Side-chain replacements in an antibody against a YCII-related domain protein

The starting design was an antibody Fv, modelled against a YCII-related domain-containing protein from Actinomycetes, with its third heavy-chain loop along a target strand and its light chain beside a neighbouring loop.

Target: MTAPSLPHNDTVFVLTVTYNAPLKRVDELLQAHRDWLDSHFSSGLFLASGPRVPRTGGVILARAADRADVEALILTDPFVLGGVAYYDIVQFHPTRGPFAEPLVTGATVEQA

Starting design: VH: QVQLVQSGAEVKKPGASVKVSCKASGYTSLIYRITWVRQAPGQGLEWMGWIIDPIGKTNYAQRLQGRVTMTTDTSTSTAYMELRSLRSDDTAVYYCARHKLPIRRSDLRKPTPWGQGTLVTVSS VL: DIQMTQSPSSLSASVGDRVTITCRASQSIDNFVNWYQQKPGKAPKLLISAASNLMSGVPSRFSGSGSGTDFTLTISSLQPDDFATYYCQQTFSDPATFGQGTKLEIK

A model of the two together, with the target as the first chain:
């Protein structure tokens, strides 16, 4: 089977968001950032997200065709546009655990 | 490798306006913060404000609020700073600086190019 | 507005000397401080961001430290190219104010 013809992605991206500005500046952009997240949850590109503990940033789980698509996407994050955060990107193959198959099959978790 | 070229020196009378341009050459990223800083003769640096290209969001120093307008033309990679109602204490060299907004950790260490400066002299 | 007070305002030193320039913020600003070098007739050059992050292409003899209100720029062994005026800048809140500058002159 050729890689371009696979019917689903077999990798997931862990996007670690790190704040590099004071929290008051981050908070000013937080609603815009959440709206941006919601649009990508709706499309199925983002699978889950949440704040880091302690509050130093956030984490986003994404399923995308390739790394370049994820890199292009994060350019549109209001946190990046506002200069208050940067990303680290880890790509992995989910192979073990009860969520390994749902993560790679593209199954959409219902939005709340 | 981004180079910033500013418009030439200007001599203005009190009450006039000046519009300084800052054109980037060499191509890098799609999103920039352009900060304007001025320096009166023999004095230190004064932050004026910034604009984010291409979204156009701005923030100005309070003491300049109402007199300054910053704009960009994304198609020409040019930023503009207009200062109105000029006074003699607006005499300064005006600098633009173009900061690549950090997307990844490595971006935090990338250089910030500055324009060569534009002398604006306000005298009657 | 946050005030940034640099010390000293001027300094004479010889090639090879260790030089320390300090900057004090009027309130706690975590590590949100930049350091700049400016030579006569030239635009400022960013040396250090976030108090201690050395910018790409800046010689390793430059270093920055501090957090809260007190910040230091150190040149470990002064070179002829280092004679300039140095500015700190807080980036904690707009307006992102500069210190008044420290002129470093050859002795």
């Amino acid at each position: 089977m050729t890689a371009p013809s696979l019917p689903h992605n077999d990798t997931v991206f862990v996007l670690t968001v790190t704040y590099n500005a004071p929290l008051k500046r981050v908070d000013e952009l937080l609603q815009a950032h959440r709206d941006w997240l919601d649009s990508h949850f709706s499309s199925g590109l983002f699978l889950a997200s949440g704040p880091r503990v302690p509050r130093t940033g956030g984490v986003i789980l994404a399923r995308a065709a390739d790394r370049a698509d994820v890199e292009a996407l994060i350019l549109t994050d209001p946190f990046v546009l506002g200069g208050v955060a940067y990303y680290d990107i880890v790509q992995f193959h989910p192979t073990r655990g009860p969520f390994a198959e749902p993560l790679v099959t593209g199954a959409t978790v219902e939005q709340a | 490798q981004v180079q910033l070229v500013q418009s030439g020196a200007e001599v203005k009378k009190p009450g006039a306006s000046v519009k300084v341009s800052c054109k980037a050459s060499g191509y890098t990223s799609l999103i920039y913060r352009i900060t304007w800083v001025r320096q009166a003769p023999g004095q230190g640096l004064e932050w004026m404000g910034w604009i984010i290209d291409p979204i156009g969001k701005t923030n100005y120093a309070q003491r300049l609020q109402g007199r300054v307008t910053m704009t960009t033309d994304t198609s020409t990679s040019t930023a503009y700073m207009e200062l109105r109602s000029l006074r003699s204490d607006d005499t300064a060299v005006y600098y633009c600086a173009r900061h690549k907004l950090p997307i990844r950790r490595s971006d935090l260490r990338k250089p910030t190019p500055w324009g060569q400066g534009t002398l604006v002299t306000v005298s009657s | 507005d946050i005030q940034m007070t640099q010390s000293p305002s001027s300094l004479s030193a010889s090639v090879g000397d260790r030089v320390t320039i300090t900057c004090r913020a009027s309130q706690s600003i975590d590590n949100f401080v930049n350091w700049y070098q400016q030579k006569p007739g030239k635009a400022p050059k960013l040396l250090i961001s976030a108090a201690s992050n050395l910018m790409s292409g800046v010689p390793s003899r430059f270093s920055g430290s501090g957090s809260g209100t007190d910040f230091t720029l150190t040149i470990s062994s002064l070179q002829p190219d280092d004679f300039a005026t140095y500015y700190c800048q807080q980036t904690f809140s707009d307006p992102a104010t500069f210190g008044q500058g420290t002129k470093l002159e050859i002795k």

All structures and binding effects here are a model's predictions, and none was measured. Antibody residues carry H: or L: for the heavy or light chain, each numbered sequentially; target residues have no prefix.

H:Ile103 lay against Ile74 and Leu75, its backbone hydrogen-bonded to that of Tyr87. H:Arg104 and H:Arg105 formed salt bridges with Glu71 and Asp88, while L:Phe32 and L:Phe92 covered the loop from Asn20 to Pro22. Each trial was compared with the best design so far, the working design.

In the first trial, H:Pro102Lys sharply compromised predicted affinity. The proline, in CDR-H3, had only brushed Asn20, Val80, Ala85 and Tyr86, yet the variant could not be placed reliably. A long, charged side chain probably suited this largely nonpolar spot poorly.

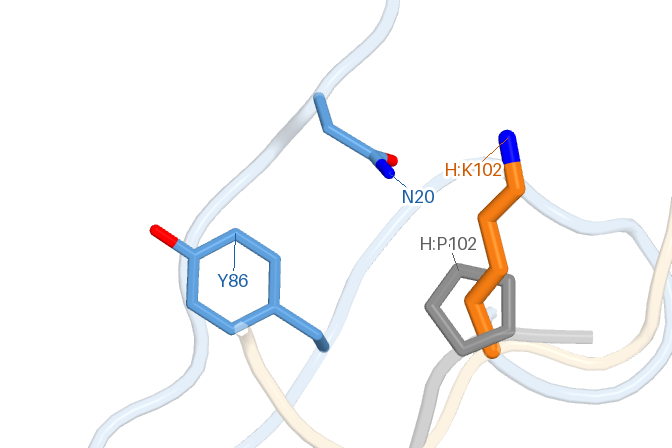
H:Pro102Lys near Asn20 and Tyr86, with the old side chain gray, the new one orange and target residues blue. Throughout, dashed lines are the polar contacts of just the one model drawn; only those that persist from model to model count as bonds in the text.

The L:Phe92Leu form was predicted to grip the target far less tightly. In CDR-L3, phenylalanine had rested on Pro22 and made a backbone hydrogen bond to Arg25. Leucine left the docking uncertain, suggesting that a flat ring fitted the proline better.

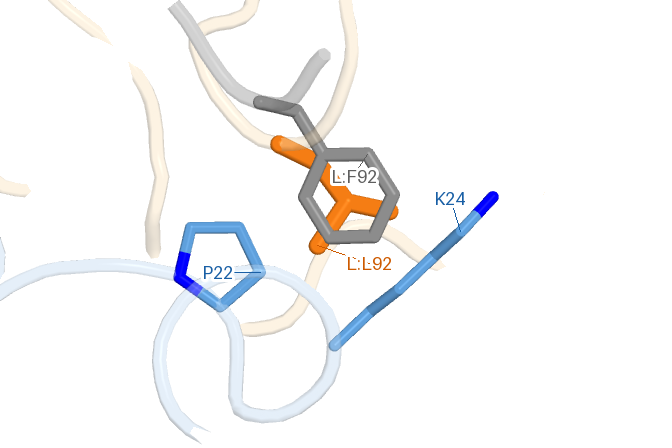
L:Phe92Leu beside Pro22 and Lys24.

With L:Phe32Glu and L:Ser93Arg, the modelled antibody appeared to bind much more weakly and had no dependable placement. The pair removed a CDR-L1 ring from Asn20, Ala21 and Pro22 and put a positive charge where serine had grazed Arg25. Either could have hurt.

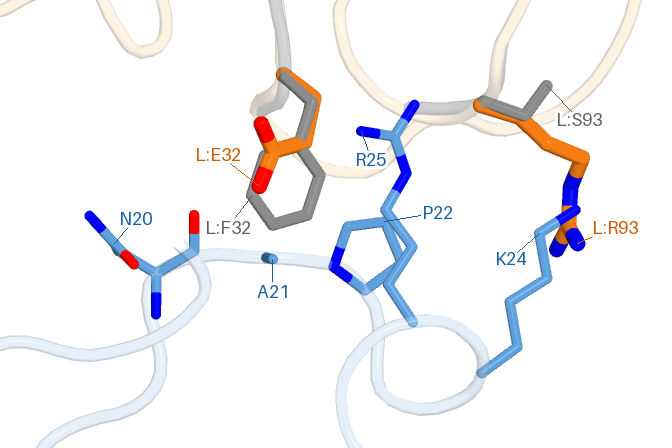
L:Phe32Glu and L:Ser93Arg laid onto the earlier pose, with Asn20 to Pro22, Lys24 and Arg25.

By the model's reckoning, H:Ile52Gln made a far stronger binder, and it became the working design. Isoleucine in CDR-H2 had scarcely reached Leu81, whereas glutamine hydrogen-bonded to its backbone, plausibly satisfying an exposed polar group. H:Arg104 also gained contact with Tyr87, including a hydrogen bond to its backbone, although L:Asp94 lost a salt bridge to Arg25.

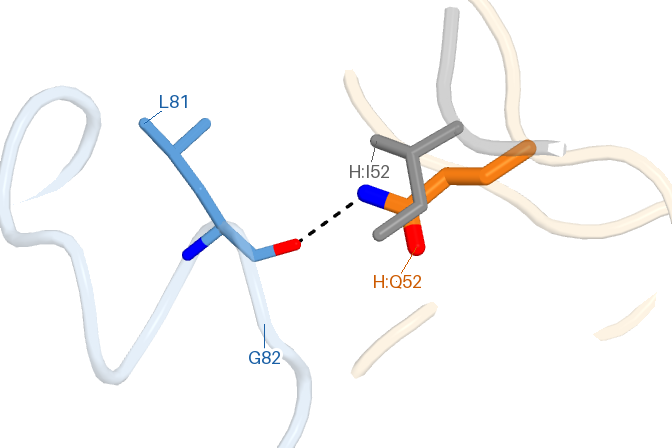
H:Ile52Gln beside Leu81 and Gly82.

Together, H:Leu108Glu and L:Phe32Tyr greatly decreased computed affinity, leaving no trustworthy complex. Glutamate put a charge where leucine had leaned on Tyr86, and tyrosine added a hydroxyl to the ring by Asn20 to Pro22. Their effects could not be separated.

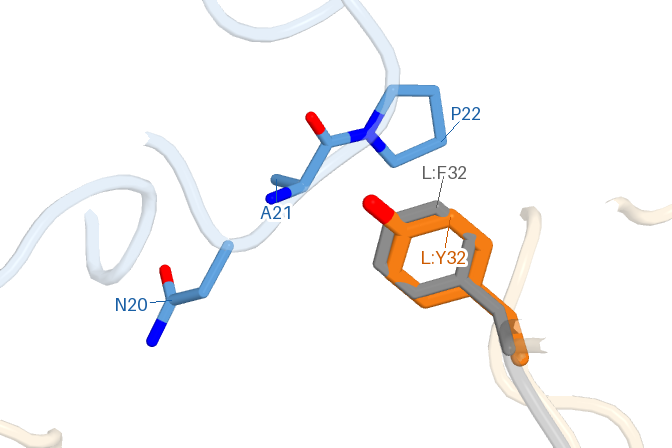
L:Phe32Tyr with Asn20, Ala21 and Pro22.

Given H:Ile31Leu and H:Arg105Glu, affinity was expected to fall. Leucine in CDR-H1 kept the contact with Leu81. Glutamate still lay against Tyr86 but lost arginine's hydrogen bond to it and the salt bridge to Asp88, making charge reversal a plausible cause. Links to Glu71 and Arg25 disappeared too.

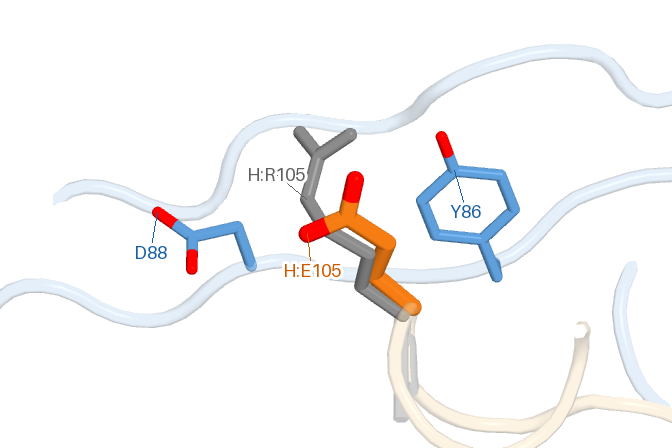
H:Arg105Glu with Tyr86 and Asp88.

The combination of H:Arg33Tyr, H:Arg104Tyr, L:Thr91Asn and L:Phe92Val reduced predicted affinity. H:Tyr33 lost the hydrogen bond to the Gly82 backbone. H:Tyr104 still touched Tyr87 but gave up the bond to its backbone, the Glu71 salt bridge and contact with Ile89. Both light-chain positions lost backbone bonds to Arg25. These losses apparently outweighed removing positive charges near Arg25 and Arg67.

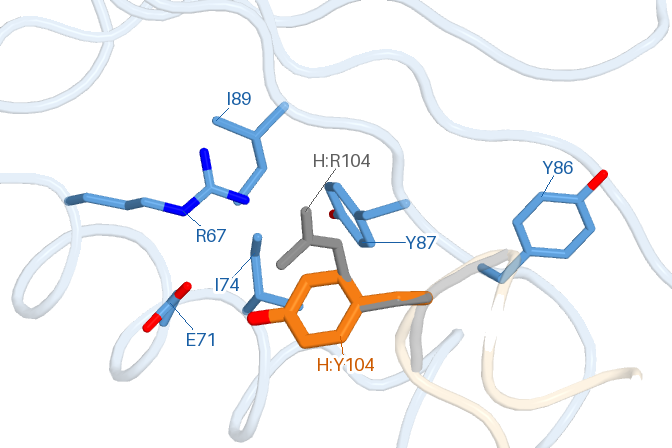
H:Arg104Tyr among Arg67, Glu71, Ile74, Tyr86, Tyr87 and Ile89.

The form carrying H:Arg104Asn, H:Arg105Ile, H:Leu108Arg and L:Phe92Trp was predicted to hold the target far less tightly, with no convincing docking. It discarded the arginines paired with Glu71 and Asp88, added charge beside Tyr86 and enlarged the ring on Pro22, so no single cause stood out.

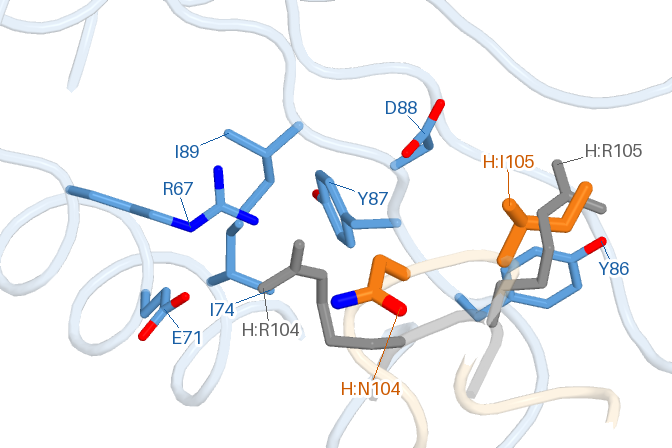
H:Arg104Asn and H:Arg105Ile with Arg67, Glu71, Ile74 and Tyr86 to Ile89.

With H:Ile31Phe, H:Leu101Ser, L:Phe32Gly and L:Phe92Arg, modelled binding appeared much weaker, and the complex was unreliable. The heavy-chain replacements added bulk by Leu81 and trimmed the side chain at Gly83. Stripping both rings from around Pro22 may also have been costly.

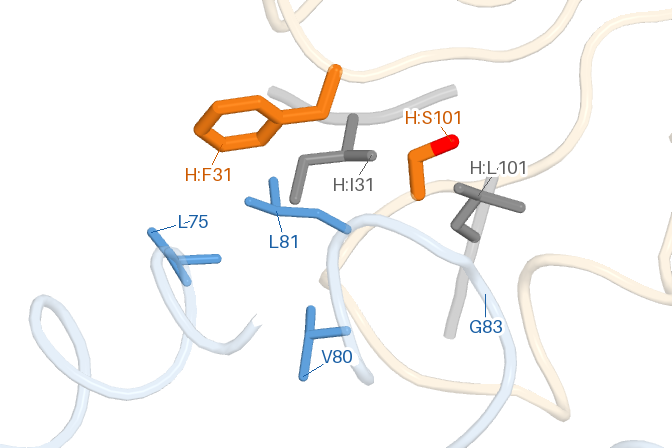
H:Ile31Phe and H:Leu101Ser laid onto the earlier pose, with Leu75, Val80, Leu81 and Gly83.

The model rated L:Phe92Tyr about as good a binder as the working design, and it was not adopted. Tyrosine preserved the Pro22 contact and the backbone bond to Arg25, consistent with the ring mattering and the hydroxyl adding little here.

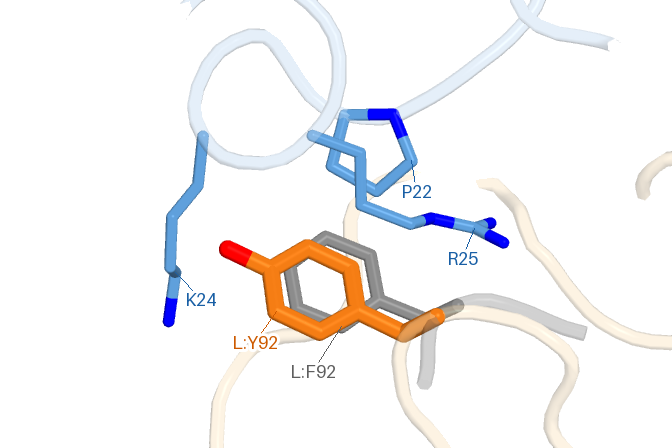
L:Phe92Tyr with Pro22, Lys24 and Arg25.

Pairing L:Phe32Glu with L:Phe92Arg decreased computed affinity steeply. Glutamate formed a salt bridge with Arg25, and arginine one with Glu28. However, the arginine left Pro22 and sat near the like charges of Lys24 and Arg25, while H:Arg104 lost its hold on Tyr87. New salt bridges seemed a poor exchange for the rings.

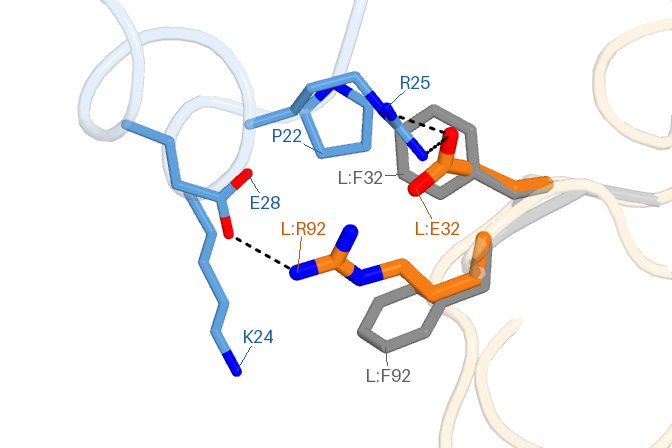
L:Phe92Arg and L:Phe32Glu with Pro22, Lys24, Arg25 and Glu28, the old binder laid onto the new pose.

In the case of H:Ile103Arg, affinity was expected to drop. Arginine kept the backbone bond with Tyr87 and touched Leu75 and Val80, but lost Ile74. This hydrophobic patch probably offered little to compensate its charge.

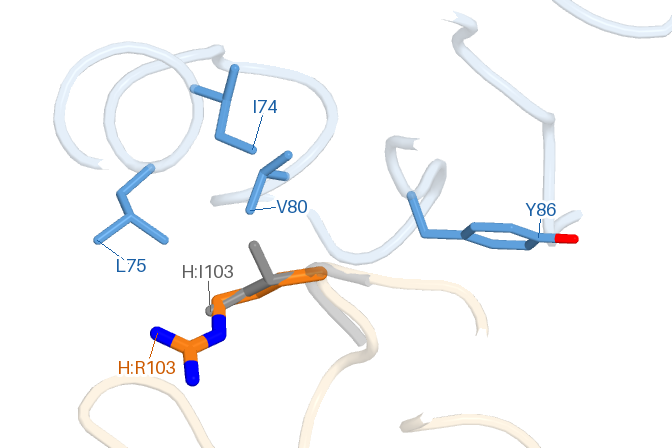
H:Ile103Arg with Ile74, Leu75, Val80 and Tyr86.

The replacements H:Arg33Leu and H:Arg104Ser severely compromised predicted affinity and left the placement in doubt. Leucine could not copy arginine's hydrogen bond to Gly82, and serine was presumably too short to span Glu71, Tyr87 and Ile89.

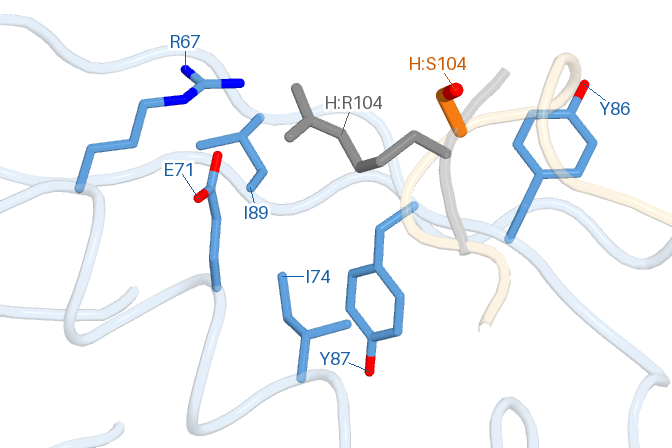
H:Arg104Ser among Arg67, Glu71, Ile74, Tyr86, Tyr87 and Ile89.

The form with H:Leu101Ile, H:Pro102Ile, H:Ile103Val and L:Ser93Asp was predicted to grip more tightly and became the working design. Position H:101 moved its contact from Gly83 to Val80, and H:Ile102 settled against Tyr86. H:Val103 added Val80 while keeping Ile74, Leu75 and the Tyr87 backbone bond. L:Asp93 brought a complementary charge just within reach of Arg25. Branched nonpolar residues tend to suit extended strands, but no replacement could be credited alone.

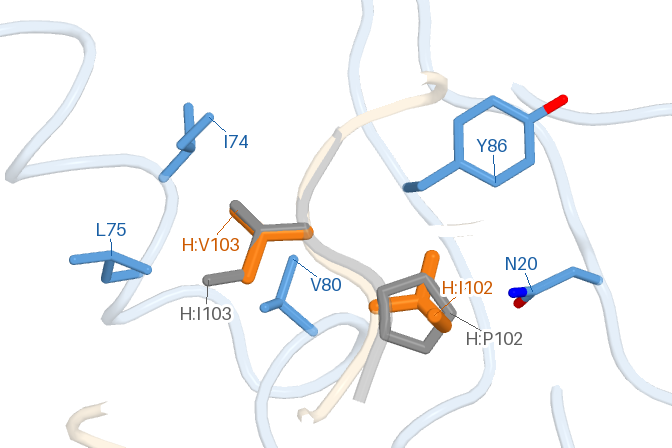
H:Ile103Val and H:Pro102Ile with Asn20, Ile74, Leu75, Val80 and Tyr86.

With L:Phe32Leu and L:Phe92Tyr, the modelled antibody appeared to bind more tightly, and both were carried forward. Leucine kept only Asn20, while tyrosine spread from Pro22 across Ala21 and Asn20, and L:Asp93 closed in on Pro22 and Arg25. Since tyrosine alone had earlier been neutral, the smaller neighbour may have made room for it.

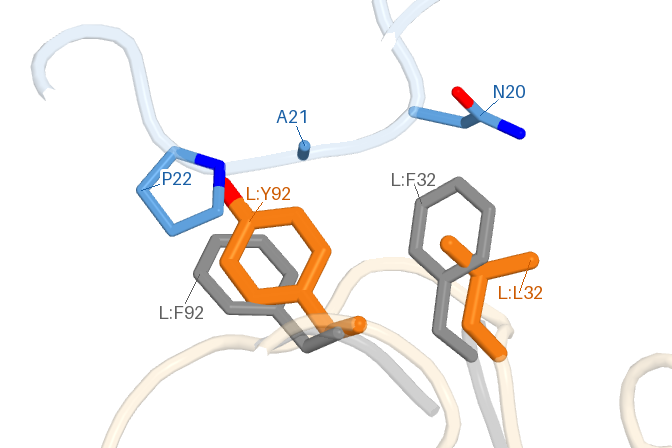
L:Phe92Tyr and L:Phe32Leu with Asn20, Ala21 and Pro22, the old binder laid onto the new pose.

The model judged the variant with H:Ile31Val and L:Tyr92Asp a far weaker binder and could not dock it convincingly. Valine shortened a side chain that had skimmed Leu75 and Leu81, and aspartate removed the ring covering Asn20 to Pro22.

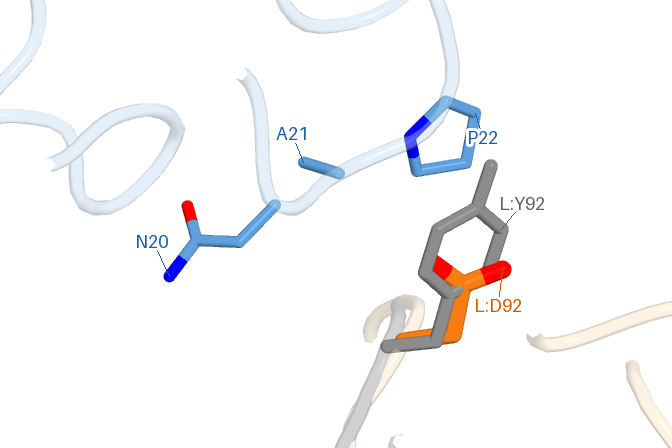
L:Tyr92Asp laid onto the earlier pose, with Asn20, Ala21 and Pro22.

On its own, H:Ile31Val greatly decreased computed affinity, so the preceding loss could not be pinned on aspartate. Valine rested against Leu81, while L:Leu32 shifted from Asn20 to Pro22 and L:Tyr92 lost Asn20 and Ala21. The local contacts did not explain so large an effect.

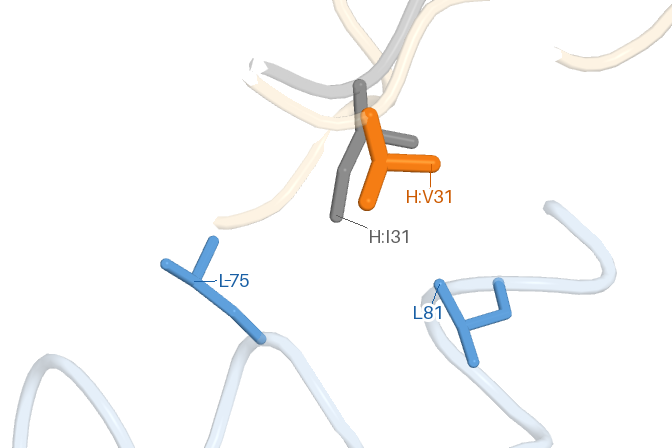
H:Ile31Val with Leu75 and Leu81.

The best design overall carried H:Ile52Gln, H:Leu101Ile, H:Pro102Ile, H:Ile103Val, L:Phe32Leu, L:Phe92Tyr and L:Ser93Asp. It had a confidently modelled interface and was predicted to bind far better than the starting design.

Final design: VH: QVQLVQSGAEVKKPGASVKVSCKASGYTSLIYRITWVRQAPGQGLEWMGWIQDPIGKTNYAQRLQGRVTMTTDTSTSTAYMELRSLRSDDTAVYYCARHKIIVRRSDLRKPTPWGQGTLVTVSS VL: DIQMTQSPSSLSASVGDRVTITCRASQSIDNLVNWYQQKPGKAPKLLISAASNLMSGVPSRFSGSGSGTDFTLTISSLQPDDFATYYCQQTYDDPATFGQGTKLEIK

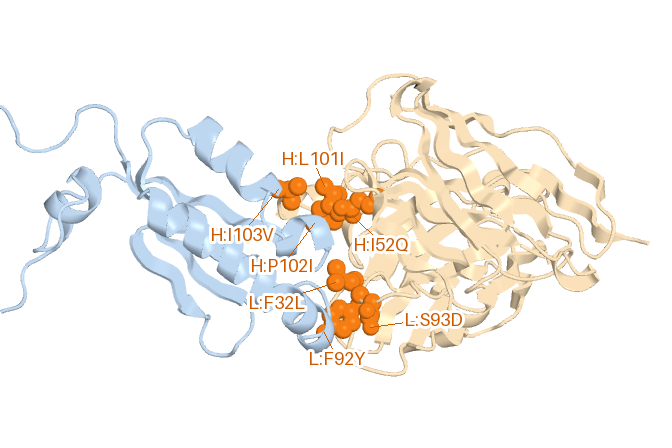
The final complex, with the target pale blue, the antibody pale orange and side chains differing from the start as orange spheres.

For this target, the predictions favored a CDR-H3 bonded to the Tyr87 backbone, with a branched nonpolar residue at H:103 against Ile74, Leu75 and Val80, and nonpolar residues at H:102 and H:108 against Tyr86. They favored keeping arginine at H:104, along Tyr87 and Ile89, and at H:105, paired with Asp88. Glutamine at H:52, bonding to the Leu81 backbone, gave the clearest single gain. In the light chain, they favored a phenylalanine or tyrosine ring at L:92 over Pro22, best as tyrosine alongside leucine at L:32, with aspartate at L:93 ending in a salt bridge to Arg25. They argued against positive charge at H:102 or H:103, trading the light-chain rings for charged residues, and shortening H:Ile31 to valine.